Designing a minibinder against riboflavin kinase

The target is riboflavin kinase: MRHLPYFCRGQVVRGFGRGSKQLGIPTANFPEQVVDNLPADVSTGIYYGWASVGNGDVHKMVVSIGWNPYYKNTKKSMETHIMHTFKEDFYGEILNVAIVGYLRPEKNFDSLESLISAIQADIEEAKKRLDLPEHLKFKEDNFFQVPKNKIMNGH

The starting binder has 92 residues: DIEEAFFSAFRSLSSGGQERFLLDLIDIANNLDPDDDDFTREDVRKIIKSNDKDAVEDFLRRILKRLFKHGPNWSVLSEIFDALDDAQEEDQ

In silico complex, binder last:
Amino acid sequence: MRHLPYFCRGQVVRGFGRGSKQLGIPTANFPEQVVDNLPADVSTGIYYGWASVGNGDVHKMVVSIGWNPYYKNTKKSMETHIMHTFKEDFYGEILNVAIVGYLRPEKNFDSLESLISAIQADIEEAKKRLDLPEHLKFKEDNFFQVPKNKIMNGH
Amino acid sequence: DIEEAFFSAFRSLSSGGQERFLLDLIDIANNLDPDDDDFTREDVRKIIKSNDKDAVEDFLRRILKRLFKHGPNWSVLSEIFDALDDAQEEDQ
Repeated sequence: MRHLPYFCRGQVVRGFGRGSKQLGIPTANFPEQVVDNLPADVSTGIYYGWASVGNGDVHKMVVSIGWNPYYKNTKKSMETHIMHTFKEDFYGEILNVAIVGYLRPEKNFDSLESLISAIQADIEEAKKRLDLPEHLKFKEDNFFQVPKNKIMNGH
Repeated sequence: DIEEAFFSAFRSLSSGGQERFLLDLIDIANNLDPDDDDFTREDVRKIIKSNDKDAVEDFLRRILKRLFKHGPNWSVLSEIFDALDDAQEEDQ
């Protein structure tokens, strides 16, 4: 993908959503402005990479880039799942994300069970791919070493 | 089992809560594919009026199948569960 690695950060406007917690894949959301900065030709689909909250540790993550259900074809959505169990929600904290790989396009599913199974398989595949040297190197990228006491648009 | 928890939560809603939830799902489906009219708001009212709990649940399964056939994966799923939580809160 010609836009990868892609770095973004922003203040979390929706931490672990109630629905995504029930699924066992809690997600966090960026402000609309951060999502709007995605290049127009970034494909929808499932991506993987690295994430941190504030100055915390860098964790593996999976992100779903899709179309916003209420603004189809005009606004994208990002749903980020960080592969770490946080003790508390982090509304208002800075979410730092490095998208380093593309996993698959969005698929059609016949049931809730098949959709959930596919998401769980995506998480496991992302974990595996993030251990490859070409992706693992971004865990230590200077992007994650910059002080995060102010919001930095687009980067 | 996430699927069983989802259906258990739906079954625990009042008929009014189930109706509100299903109407929210129709709204999501219409945003995903506005030209597909297999499910209407009147269909929801009819099935809820029937008082047939198996028919109501079968209707939910059909809407879910439509939602997952043509839409984004994670955003649609998150919206569905948020709608379920909203219906539970409104039942209180």

The site includes a nonpolar patch on the target's helices (L23, L112, L115, I116), a strand surface around V62 and S64, and loops bearing P69, Y70 and F109. Charged residues such as R18 and E113 lie alongside. Nothing here is measured: every structure and outcome is a computed prediction. Each variant is built on, and compared with, the best design so far, called the baseline.

Against the baseline, P72L is predicted to be about equivalent. The binder's loop proline only grazes the target, whereas leucine reaches target L112 and L115 and makes a backbone hydrogen bond with F109. But the pose shifts and binder F68 loses its own hold on F109, so gain and loss may cancel. Proline stays.

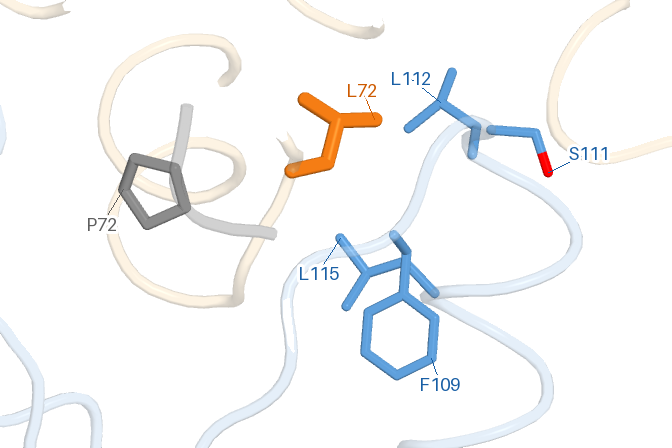
P72L near target F109, L112 and L115, with the old binder laid onto the new pose, the old side chain gray, the new one orange and target residues blue. The close-ups each come from a single predicted structure, whose polar contacts are dashed; the discussion ignores those that don't recur across predictions.

If the binder takes on E3D, its engagement with the target will likely be enhanced. Both acids sit in helix 1 against target L112 and the like-charged E113, and the shorter one gives up a hydrogen bond to the E113 backbone. Local contacts do not explain the gain, though farther away binder G71 and N73 acquire hydrogen bonds to the target's backbone. E3D joins the baseline.

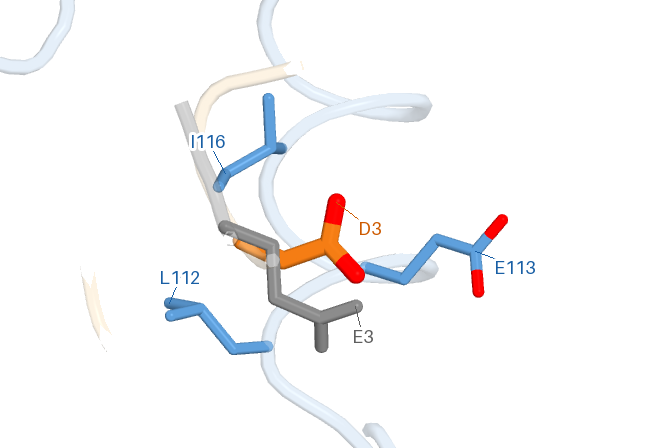
E3D beside target L112, E113 and I116.

Next, I2H+D3S+W74M+D86Q is examined. Predicted binding is diminished. Binder W74, in helix 5, spreads across target I25, T27, I46, V62, S64, E79, H81 and I119; methionine retains only S64 and E79. Binder Q86 loses the salt bridge to target R18. These losses may outweigh the new hydrogen bonds from binder H2.

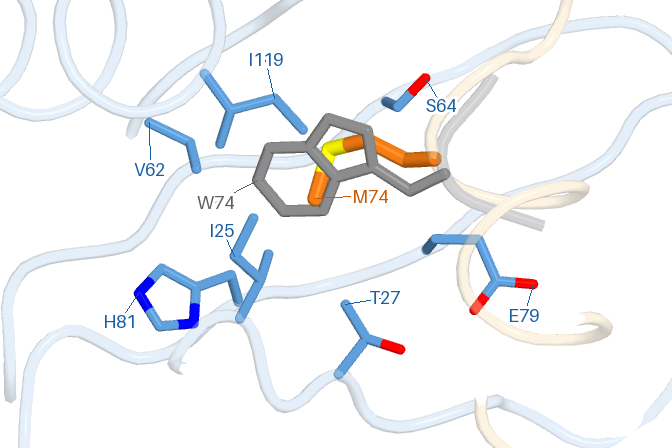
W74M among target I25, T27, V62, S64, E79, H81 and I119.

N31A leaves a much weaker binder in the model. This helix 2 asparagine hydrogen-bonds to the backbone of target P69 and rests against P69 and Y70. Alanine keeps only the Y70 contact, suggesting that the amide helps fasten this edge of the interface.

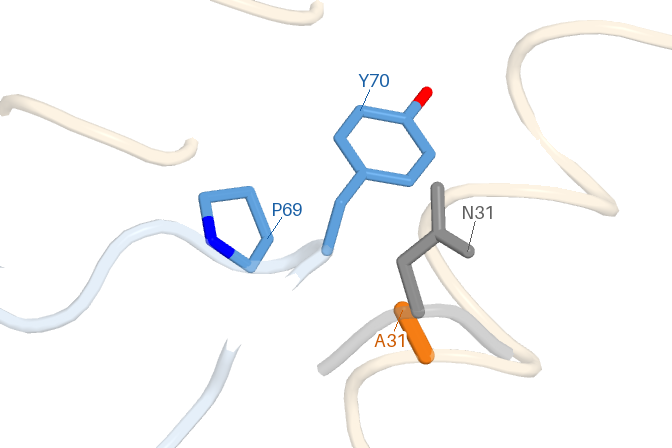
N31A beside target P69 and Y70.

Relative to the baseline, L32M+N73S+W74R+D82Y is predicted to be far worse. The model cannot place the binder reliably, so new contacts cannot be read. Putting a charge where W74 meets several nonpolar target residues is a plausible cause, but the other changes may share the blame.

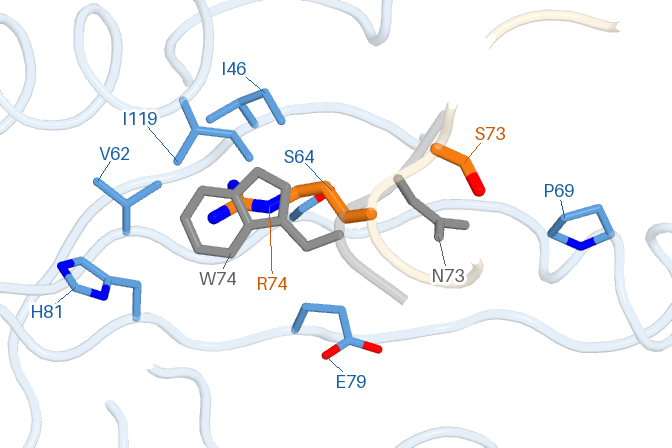
W74R and N73S, with target I46, V62, S64, E79 and I119.

With I2A+F6Y+I28W+N31V, engagement will likely be severely impaired. The binder's helix 1 positions keep their partners, and its new W28 reaches target Y70. Valine at binder position 31, like alanine, cannot hydrogen-bond through its side chain to target P69, which may contribute.

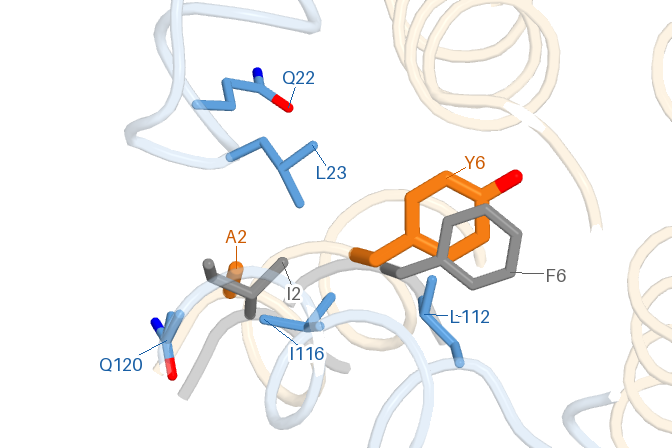
I2A and F6Y near target L23, L112 and I116.

Here the variant is K69Y+N73D+S75G+E79D, and modelled binding is reduced. Binder D73 gains a salt bridge to target R104 but lies near the like-charged D122. The shortened acid at binder position 79 loses its hydrogen bond to target Y70. The pose shifts, and binder W74 gives up its contact with target T27 and its bond to S64, possibly offsetting the new pairing.

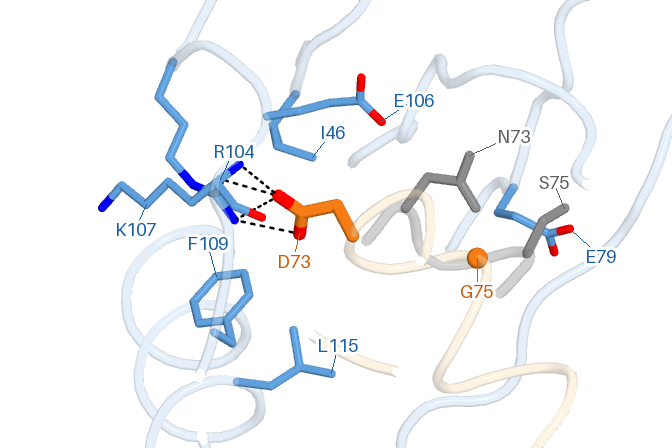
N73D and S75G, with target I46, E79, R104, K107 and F109.

W74L is expected to make a far weaker binder. Leucine still touches target T27, S64, E79 and I119, but misses I25, I46, V62 and H81. Because this change stands alone, it suggests that being nonpolar is not enough here: the site seems to need tryptophan's broad ring system.

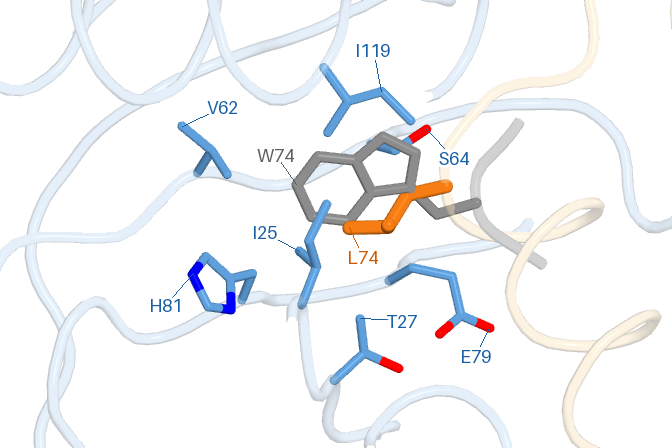
W74L among target I25, T27, V62, S64, H81 and I119.

D82Y comes out far worse than the baseline in the prediction. The helix 5 aspartate hydrogen-bonds to the backbone of target G19; tyrosine instead bonds to G15 and G17 and lies against R14. Meanwhile binder D3, F68 and W74 lose contacts, so accommodating the ring may unsettle the wider interface.

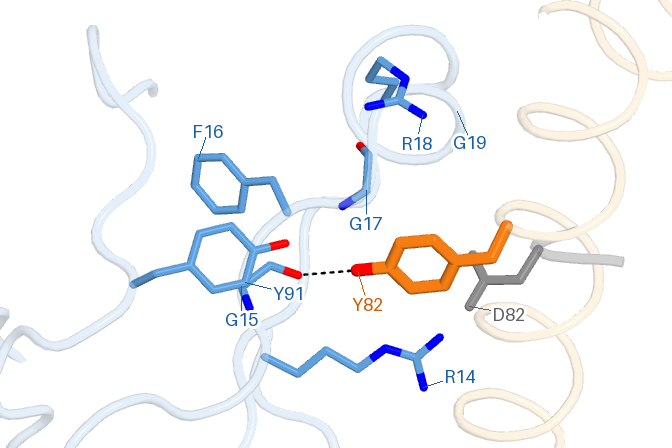
D82Y beside target R14, G15, G17 and G19.

If the binder carries D86H, engagement will likely be impaired. Aspartate forms a salt bridge with target R18, while histidine, usually uncharged, finds no lasting partner. As with glutamine earlier, losing the negative charge is a reasonable explanation.

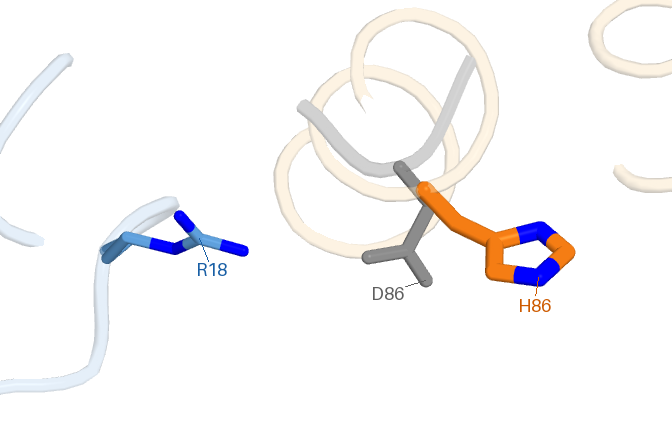
D86H near target R18.

The next variant is I2E+D3E+K69H+F81W. Predicted binding falls sharply. Binder E2 places a charge against the nonpolar target L23 and I116, position 3 reverts to the less favored glutamate, and W81 lacks phenylalanine's contact with target L112. Any of these could contribute.

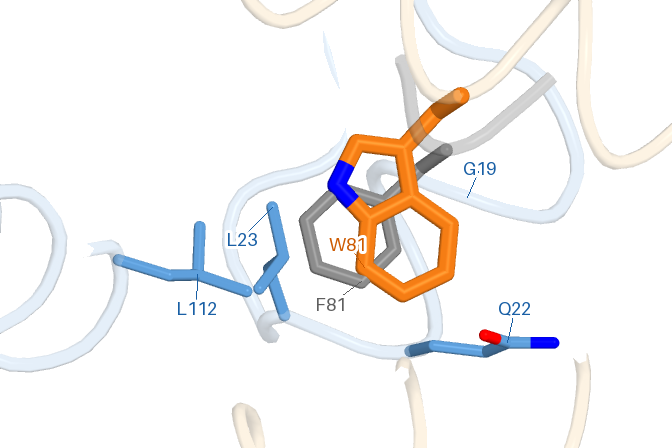
F81W beside target G19, Q22, L23 and L112.

N31A+N73S+W74Y+E79F leaves a much weaker binder by prediction. Binder Y74 keeps part of tryptophan's footprint and hydrogen-bonds to target D122, but misses I25, T27 and H81. The old hydrogen bonds from binder positions 31, 73 and 79 all disappear. Since N31A is costly alone, tyrosine cannot be judged separately.

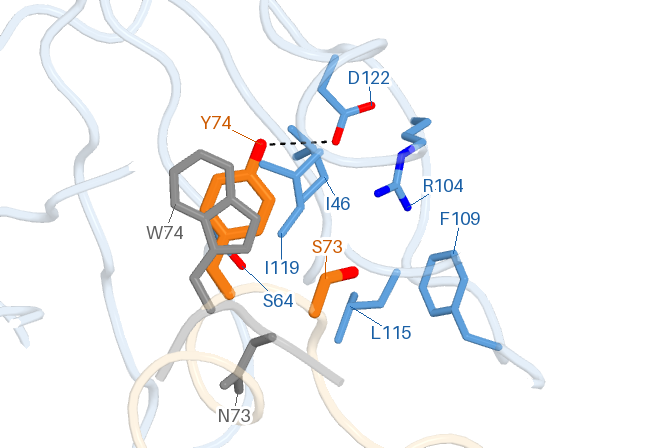
W74Y and N73S, with target I46, S64, F109, I119 and D122.

Compared with the baseline, N31W+N73L+D82T+Q88N is computed to be worse. Binder L73 gains nonpolar contact with target F109 and L115, but positions 31, 73 and 82 lose their bonds to the target's backbone, which packing may not replace. Position 88 makes no steady contact either way.

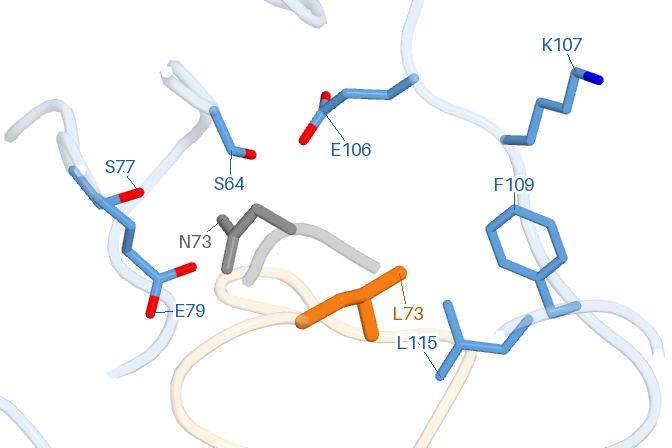
N73L near target E106, K107, F109 and L115.

Given S75Y, the binder will likely engage less well. The helix 5 serine hydrogen-bonds to target E79; tyrosine instead lies along target N68, P69, Y70 and S77. The pose shifts and binder F68 leaves target F109, suggesting that the ring is too bulky for the original fit.

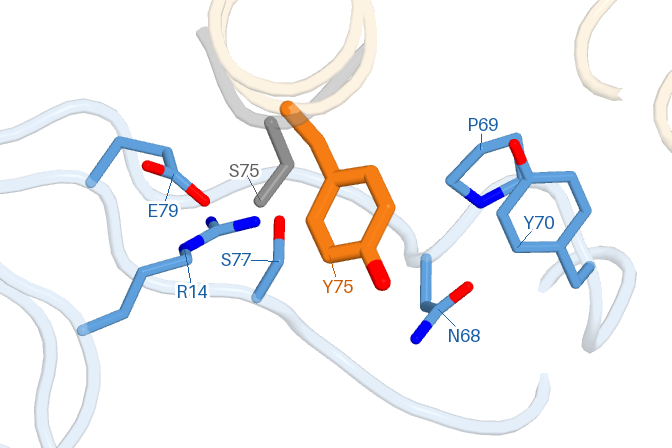
S75Y beside target N68, P69, Y70, S77 and E79.

Here D3N+I28Q+F81N+D82E is examined, and modelled binding is greatly diminished. Binder N81 keeps only target L23 from phenylalanine's partners, and binder E82 trades the target G19 bond for contact with R14. Binder Q28 gains a hydrogen bond to target Y70, but the pose shifts and F68 again loses target F109. No single cause can be isolated.

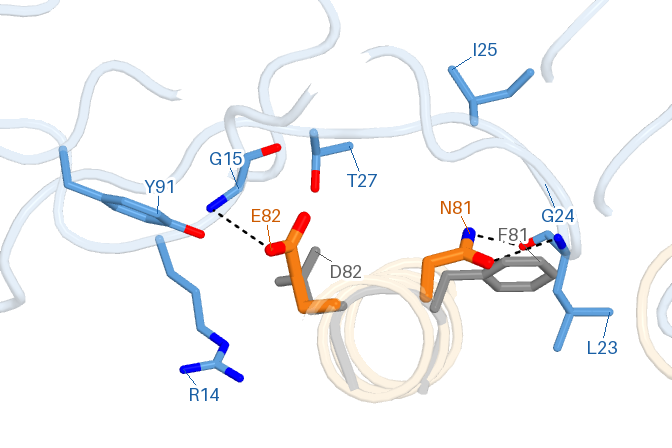
F81N and D82E near target R14, L23 and T27, with the old binder laid onto the new pose.

F6R+K69H+L77F+F81Q is predicted to yield a weaker binder. Binder F77 reaches target I25, I116 and I119, but Q81 retains only target G19, and R6 brings a charge against target L23 and L112. The pose shifts. Putting polar side chains beside this nonpolar patch may cost more than F77 adds.

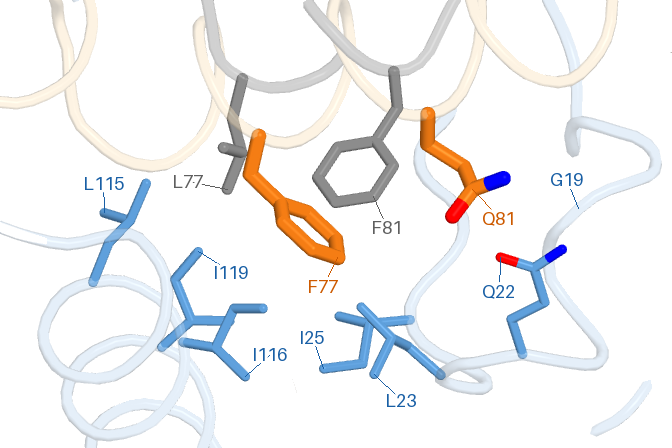
L77F and F81Q, with target G19, L23, I25, I116 and I119.

Against the baseline, K69Q+S75A+S78I+D85E is predicted to be better. Binder S78 hardly reaches the target, while isoleucine settles against its G19, S20, T27 and E79, plausibly filling empty space. Binder Q69, in helix 4, adds hydrogen bonds to target N108 and F109. Binder A75 gives up its bond to target E79, and E85 exchanges a salt bridge with target R18 for packing there and a hydrogen bond to Q22. The credit belongs to the set, which joins the baseline.

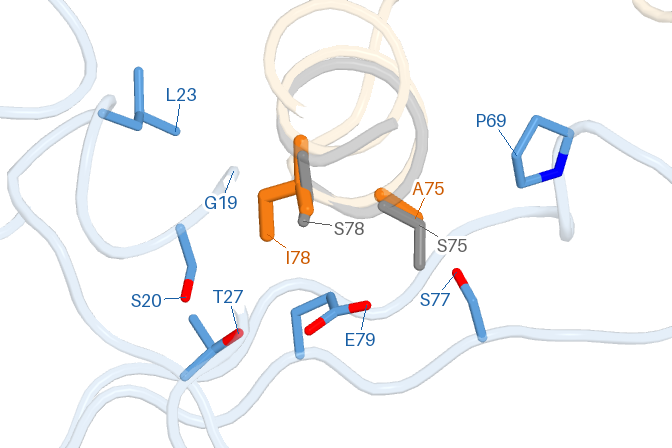
S78I and S75A, with target G19, S20, T27 and E79.

The best design overall is E3D+K69Q+S75A+S78I+D85E, predicted to bind far better than the start, with a confidently modelled interface: DIDEAFFSAFRSLSSGGQERFLLDLIDIANNLDPDDDDFTREDVRKIIKSNDKDAVEDFLRRILKRLFQHGPNWAVLIEIFDALEDAQEEDQ

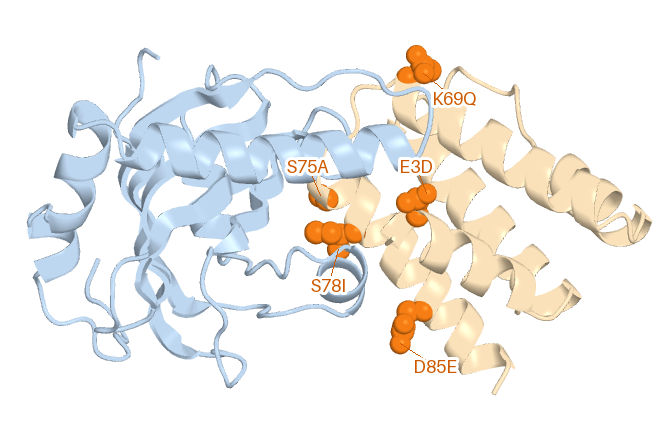
The final complex, with the target pale blue, the binder pale orange and side chains that differ from the start as orange spheres.

For this target, the predictions favor a tryptophan at binder position 74, spanning the strand surface, with nonpolar I2, F6, F68, L77 and F81 covering the patch formed by target L23, L112, L115 and I116. Around that core they favor polar side chains that meet the target's backbone, namely N31 at P69, N73 at W67 and D82 at G19, and an acid at binder position 86 for target R18. Aspartate is preferred to glutamate at binder position 3. Glutamine at 69, alanine at 75, isoleucine at 78 and glutamate at 85 are supported only as a group. The predictions argue against shrinking W74, removing the N31 amide or placing tyrosine at 75 or 82 and, less directly, against polar replacements on the nonpolar patch. New contacts are no assurance of better predicted binding when established ones are lost.